# Reading a nanobody interface, substitution by substitution

The target is a CoA-binding domain-containing protein from Chloroflexota: MSKIKELVETPHTFAVVGVSQDKSKYGYELFEVLTKHGHTVMPVNPKYNNIEDCACYPSLAALPKVPDAVISAISPAAAEQLAETCADLHMPVLWMPPGTDSAEAIEVCKQKNLHAIYDICPVFVLKLPRERWTELP

The starting nanobody: QVQLQESGGGLVEAGGSLRLSCLGSGLISSFSITGWFRQAPGKEREFVASITSRTGRINYADSVKGRFTISRDNAKNTVYLQMSSLKPEDTAVYYCAGLDKDLNFVWGQGTQVTVSS

Computed backbone of the complex, before any changes:
Amino acid sequence: MSKIKELVETPHTFAVVGVSQDKSKYGYELFEVLTKHGHTVMPVNPKYNNIEDCACYPSLAALPKVPDAVISAISPAAAEQLAETCADLHMPVLWMPPGTDSAEAIEVCKQKNLHAIYDICPVFVLKLPRERWTELP
Amino acid sequence: QVQLQESGGGLVEAGGSLRLSCLGSGLISSFSITGWFRQAPGKEREFVASITSRTGRINYADSVKGRFTISRDNAKNTVYLQMSSLKPEDTAVYYCAGLDKDLNFVWGQGTQVTVSS
Repeated sequence: MSKIKELVETPHTFAVVGVSQDKSKYGYELFEVLTKHGHTVMPVNPKYNNIEDCACYPSLAALPKVPDAVISAISPAAAEQLAETCADLHMPVLWMPPGTDSAEAIEVCKQKNLHAIYDICPVFVLKLPRERWTELP
Repeated sequence: QVQLQESGGGLVEAGGSLRLSCLGSGLISSFSITGWFRQAPGKEREFVASITSRTGRINYADSVKGRFTISRDNAKNTVYLQMSSLKPEDTAVYYCAGLDKDLNFVWGQGTQVTVSS
């Protein structure tokens, strides 16, 4: 069973790094799509205290529990450090959608045995018919 | 914000073909991922196809796999959706969408495709 299918087929908890209150931004779209599909989102952005009615945390270290996956909505320039942080905090999965990954971050995941998902967009995946999620990496 | 504009929609008989185009107001190659969605009357917008810029990874919704082909032509700054073996169930407004370099999720205005029986 693919890790993506596992994470999206039933309710799971995601930390989304880079969620903003700006509804035009990818981080907000991730928050909304995941919530609409029955998942729990813990937004992470030191700029905000809340996203809608949901508490927003200043860092991954401040989260009240370990999420099932961390999803990046920040630039590739920050990806290596995010991967290092996820590895240090023993996060089970780091998901870096297209436009958020870097070769350096992918290498950190490999070296630290952190499961990496990249080059696949959760927004696109969650809008696929459910019976076809098994065809994803 | 970079804008996306679809074209190529229209009326076509079942079994027919149509090619949609998505043109960007800026370089479409700067989008990390570009794709097509569609929305039939009274239904939610659903994913159709996508292509990533870095690796060229392509994904299709099951309902269109084998009938539709997404492609990118960087010289023409355009992403295409070639639709074949069209069915009345394919009738929808088709939207181009993508993720730009500043992590804005961008939608086009849509183009109507109507498949008559």

All structures and outcomes here are computed, not measured. Numbering runs sequentially along each chain, without an antibody scheme.

The binder's CDR3 lies against target residues S24, K25 and Y26, while CDR1 touches the target's P98 and CDR2 meets its acidic D101 and D119. The binder's framework residues F37 and F47 rest against a target helix carrying F124 and K127. Each step substitutes binder residues in the incumbent, the best design so far.

## 1. T55V and L103F

T55 in CDR2 hydrogen-bonds to target D119. L103 in CDR3 touches target A73, I74 and T100 and makes a backbone hydrogen bond with Y26. Is predicted binding impaired by this pair?

Result: Yes, severely, and no reliable pose emerges. Valine lacks the hydroxyl and phenylalanine may crowd its niche, but either could be responsible.

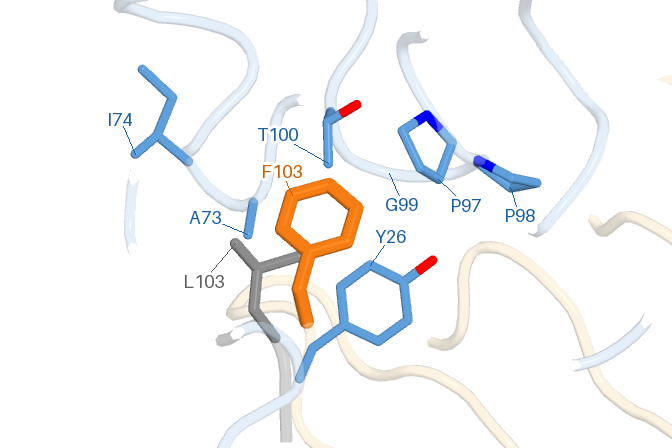
L103F overlaid on the earlier pose near target Y26, A73, I74 and T100, with the old side chain gray, the new one orange and target residues blue. Dashes in these pictures mark polar contacts in a single prediction; only those that persist from model to model count as bonds in the text.

## 2. T55S

Consider T55S alone, at the threonine that touches and hydrogen-bonds to target D119. Does it raise, lower or preserve predicted binding?

Result: It lowers it, leaving the pose uncertain. Serine keeps a hydroxyl, so threonine's methyl may help with packing or with orienting that bond.

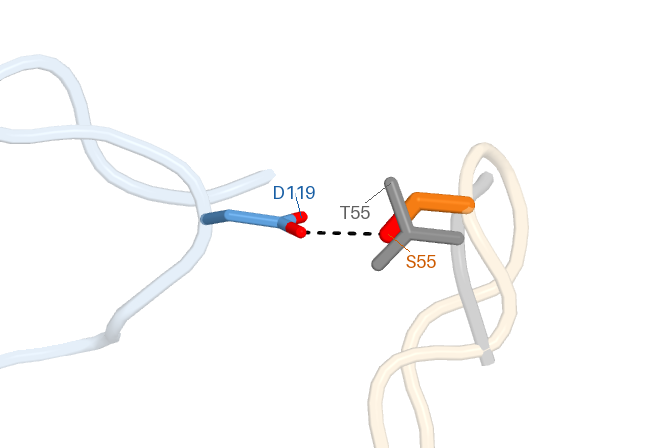
T55S beside target D119.

## 3. I33P and R57S

I33 in CDR1 contacts target P98 and F124. R57 in CDR2 forms a salt bridge with target D119 and touches I120. Do these substitutions affect binding?

Result: They seem to: predicted binding weakens greatly, with no dependable pose. Proline may distort CDR1 and serine gives up the salt bridge, though their effects cannot be separated.

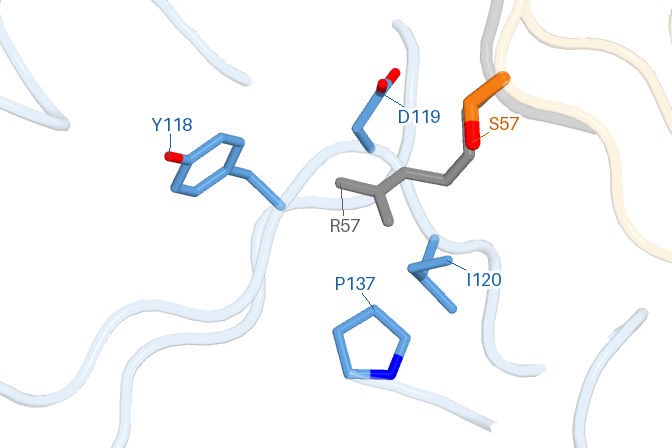
R57S overlaid on the earlier pose, near target D119 and I120.

## 4. F105H

F105 in CDR3 sits against target Y26, V123 and F124, its backbone bonded to that of S24. Which way does F105H shift predicted affinity?

Result: Downward, and the binder cannot be placed with confidence. The smaller, more polar ring is probably a poor match for this hydrophobic cluster.

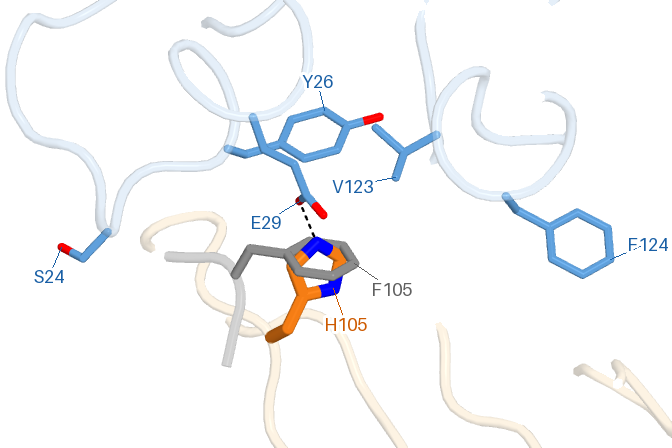
F105H among target S24, Y26, V123 and F124.

## 5. L99G

The binder's L99, in CDR3, leans on the ring of target Y26. Is predicted binding impaired by L99G?

Result: Yes, greatly, and no convincing pose remains. Glycine removes the side chain entirely, likely uncovering the ring and loosening the loop.

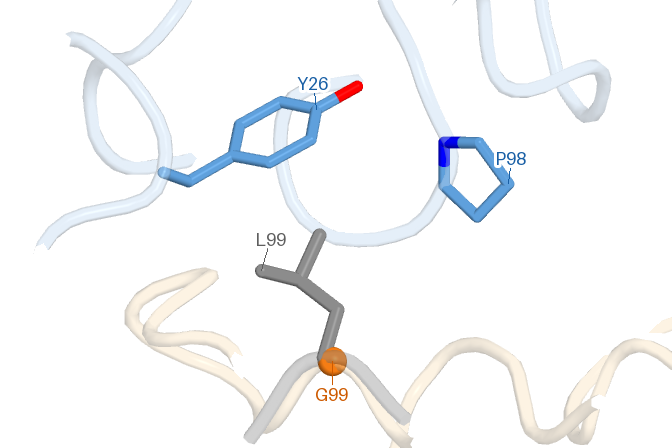
L99G overlaid on the earlier pose, with target Y26 and P98.

## 6. S32T

S32 in CDR1 touches target P98 and hydrogen-bonds to its backbone. Does S32T raise, lower or preserve predicted binding?

Result: It lowers it, and the pose is unresolved. The hydroxyl survives, so the added methyl may be more than this spot can hold.

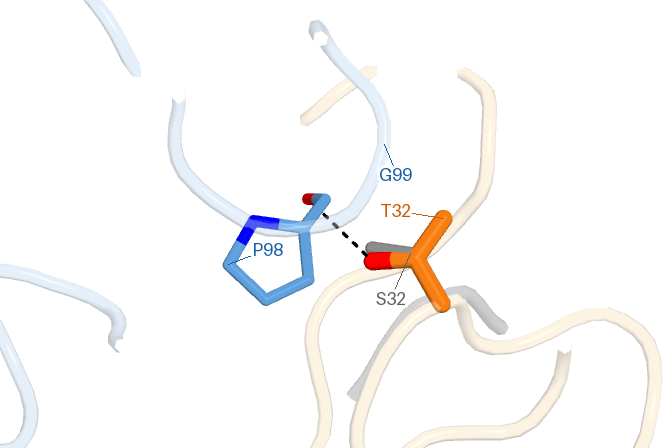
S32T next to target P98 and G99.

## 7. S32A and L99V

Consider shrinking both S32, which bonds to target P98, and L99, which contacts target Y26. Does this affect binding?

Result: It seems to: predicted binding improves, and the pair becomes the incumbent. A32 still touches P98 without the hydrogen bond, V99 still meets Y26, and the binder's F105 gains contact with target E29. Compact nonpolar side chains may let the loops settle better, though neither substitution earns the credit alone.

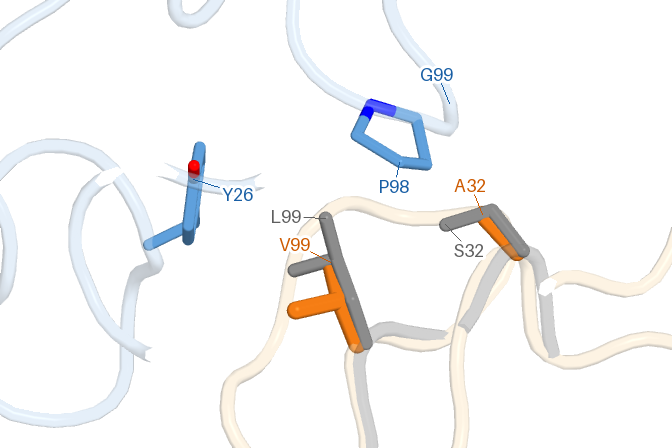
S32A and L99V with target Y26, P98 and G99.

## 8. R57Q

In the incumbent, R57 touches target I120 and holds D119 through a salt bridge and a hydrogen bond to its backbone. Which way does R57Q shift affinity?

Result: Neither way; predicted affinity is about the same, and the incumbent stays. Q57 only grazes D119, the binder's T52 loses its bond to D119, and F47 leaves target K127. New contacts, from binder L103 to target G99 and binder W107 to K127, may compensate. The salt bridge looks dispensable here.

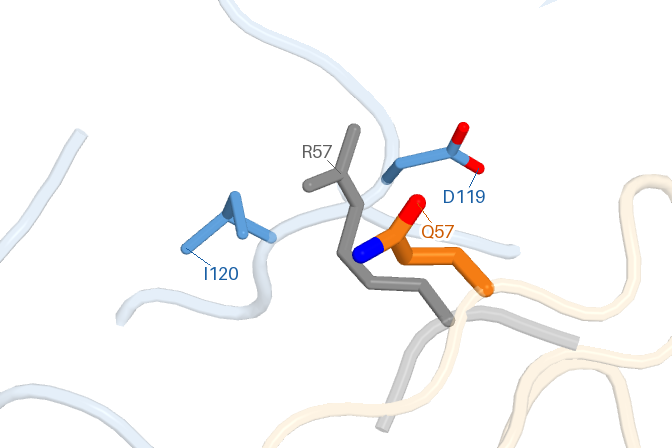
R57Q near target D119 and I120.

## 9. D102Y

D102 in CDR3 hydrogen-bonds through its backbone to target K25. Is predicted binding impaired by D102Y?

Result: Yes, badly, with no trustworthy pose. A backbone bond does not itself explain this; aspartate may shape the turn or complement the lysine's charge.

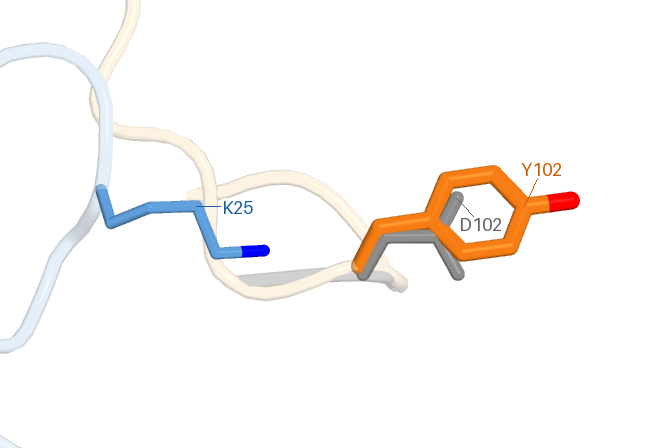
D102Y beside target K25.

## 10. N104E

N104, also in CDR3, hydrogen-bonds to target K25. Does N104E raise, lower or preserve predicted binding?

Result: It lowers it, and the binder's placement is doubtful. An acid beside a lysine looks attractive, but glutamate may be poorly positioned or repelled by the target's D22.

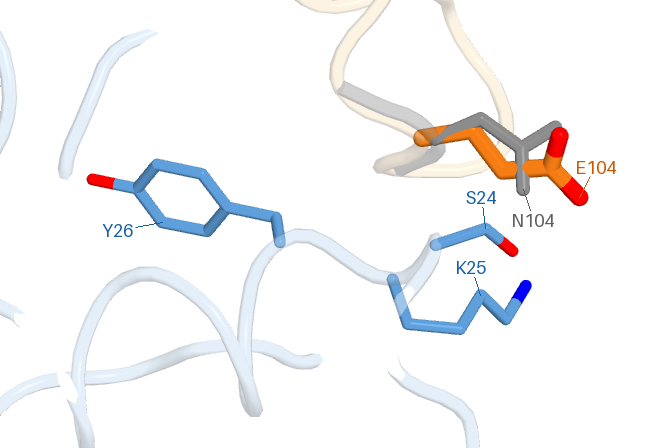
N104E with target S24, K25 and Y26.

## 11. L103D

L103 now nestles against target I74 and T100, its backbone bonded to Y26. Does L103D affect binding?

Result: It seems to: predicted binding weakens sharply, and no credible pose is found. Aspartate probably pays heavily for shedding water in a niche suited to leucine.

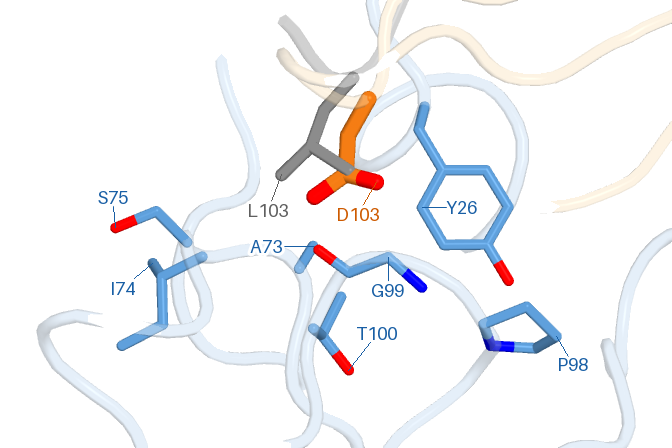
L103D overlaid on the earlier pose, among target Y26, I74 and T100.

## 12. N104Y

Consider an aromatic ring in place of N104, the hydrogen-bond partner of target K25. Which way does N104Y shift affinity?

Result: Upward; predicted affinity rises, giving a new incumbent. Y104 lies against target S24 and K25, where a broad ring may offer more than a small polar contact. The binder's F47 gains a backbone bond with target K127, which W107 now touches too. Meanwhile, target D119 loses its hydrogen bond to T52 and its salt bridge to R57.

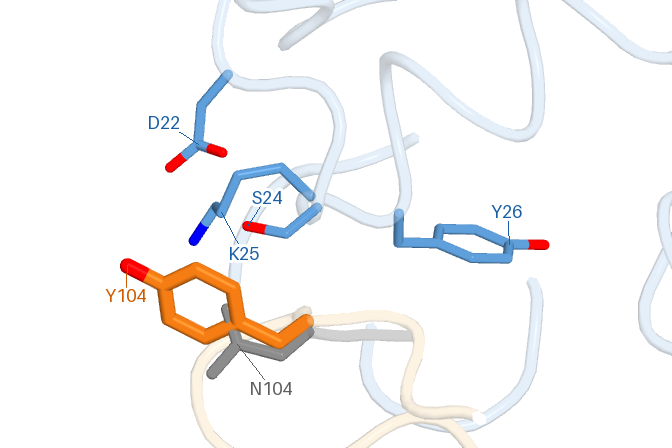
N104Y with target D22, S24, K25 and Y26.

## 13. S50T and V99L

S50 in CDR2 touches target F124, and V99 touches target Y26. Is predicted binding impaired by S50T together with a return to leucine at 99?

Result: Yes. L99 still meets Y26, but T50 has no stable target contact. Binder A32 leaves target P98, and I33 and F37 leave F124. New contacts, including binder N59 with F124 and D62 with target P129, suggest the binder has shifted, through either substitution or both.

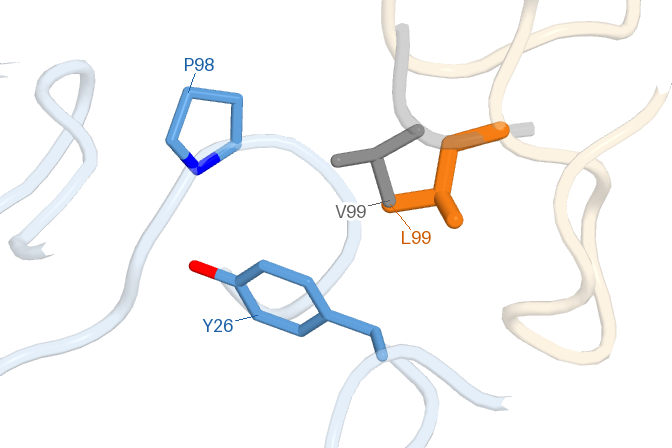
V99L near target Y26 and P98.

## 14. T52Y and L103Y

T52 in CDR2 only brushes target P98 and D119, while L103 fits against target I74 and T100. Do two tyrosines raise, lower or preserve predicted binding?

Result: They lower it greatly, leaving no reliable pose. Either ring may be too bulky. This echoes step 1, though neither step tests an aromatic at 103 alone.

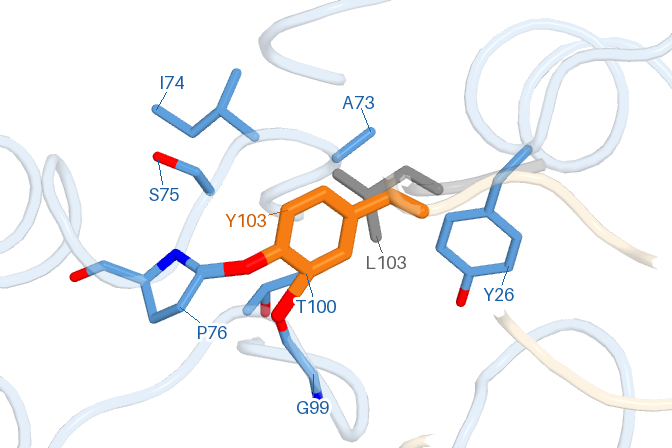
L103Y among target Y26, A73, I74 and T100.

## 15. G35P and Y104H

G35 in CDR1 makes marginal contact with target F124, and Y104 covers target S24 and K25. Do G35P and Y104H affect binding?

Result: They seem to: predicted binding falls steeply, and the pose is uncertain. Proline may disrupt the binder's strand, and histidine offers less surface than tyrosine; the blame cannot be divided.

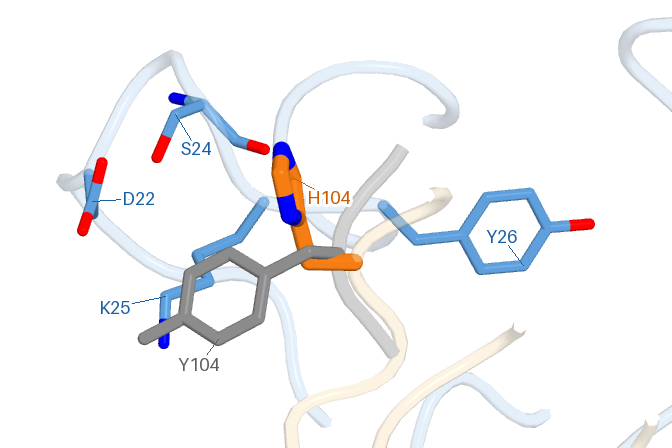
Y104H beside target D22, S24, K25 and Y26.

## 16. S50E

S50 sits against the ring of target F124. Which way does S50E, on its own, shift affinity?

Result: Upward; affinity is predicted to rise, and this becomes the incumbent. E50 keeps the F124 contact, perhaps through its methylene groups. The binder's R57 leaves target I120 but regains its salt bridge and its bond to the backbone of D119. Glutamate may help position that arginine, though the contacts do not establish this.

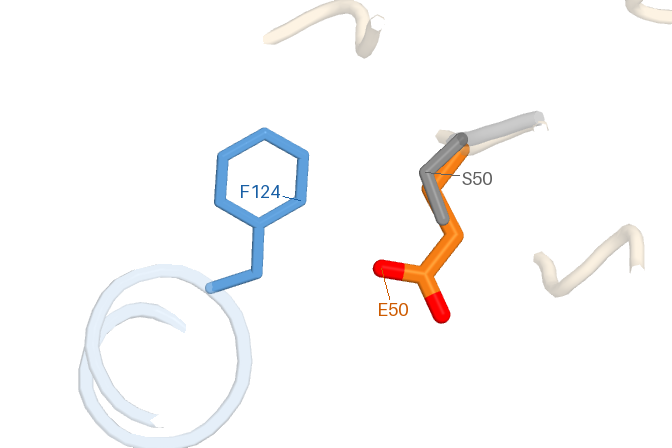
S50E against target F124.

## 17. T34I

T34 in CDR1 scarcely reaches target F124. Is predicted binding impaired by T34I?

Result: Not at all; it is enhanced, and I34 is kept. It is just as distant from F124, so the contacts do not explain the gain. Better packing within the nanobody is one possibility.

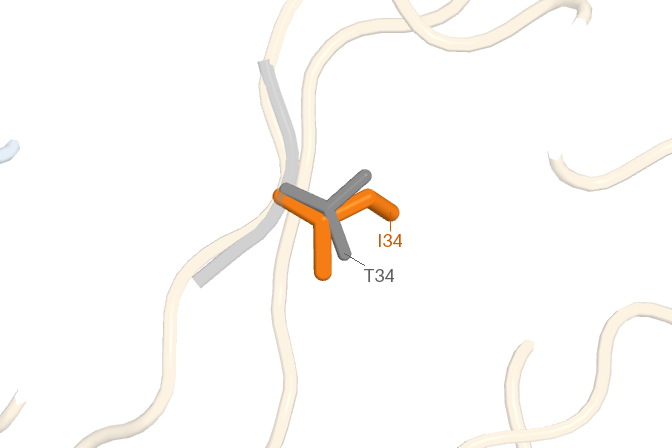
T34I, with no target residue near enough to be drawn.

## What this target wants

The best design carries S32A, T34I, S50E, L99V and N104Y. It has a confidently modelled interface and is predicted to bind far better than the start.

Its sequence: QVQLQESGGGLVEAGGSLRLSCLGSGLISSFAIIGWFRQAPGKEREFVAEITSRTGRINYADSVKGRFTISRDNAKNTVYLQMSSLKPEDTAVYYCAGVDKDLYFVWGQGTQVTVSS

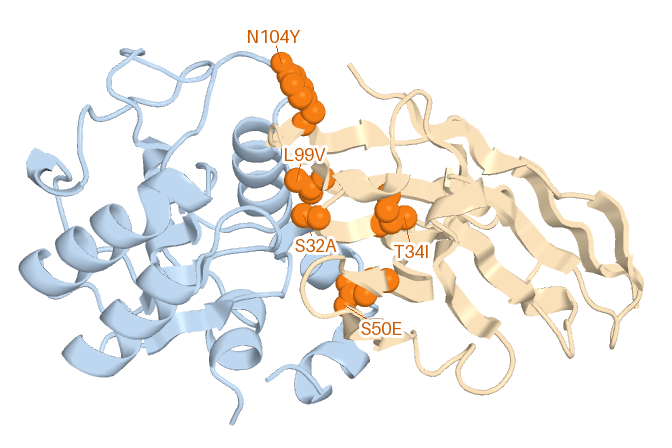
The final complex, with the target pale blue, the binder pale orange and side chains that differ from the start as orange spheres.

The predictions favor hydrophobic cover for target Y26 and F124, supplied by the binder's V99 and F105 together with I33, F37 and F47. In CDR3 they also favor aspartate at 102, leucine at 103 against target I74 and T100, and tyrosine at 104 over S24 and K25. Backbone hydrogen bonds fasten this loop to target residues 24 to 26.

Elsewhere on the binder, they favor a small residue at 32 beside target P98, isoleucine at 34, glutamate at 50 and threonine at 55 for target D119. The R57 salt bridge appears negotiable, while those from binder R54 to target D101 and binder D62 to target R132 go untested.

The predictions argue against glycine at binder position 99, tyrosine at 102, an acid at 103 or 104, histidine at 105, threonine at 32 and serine at 55. Prolines at 33 or 35 and aromatics at 52 or 103 are also suspect, although each appears only alongside another substitution.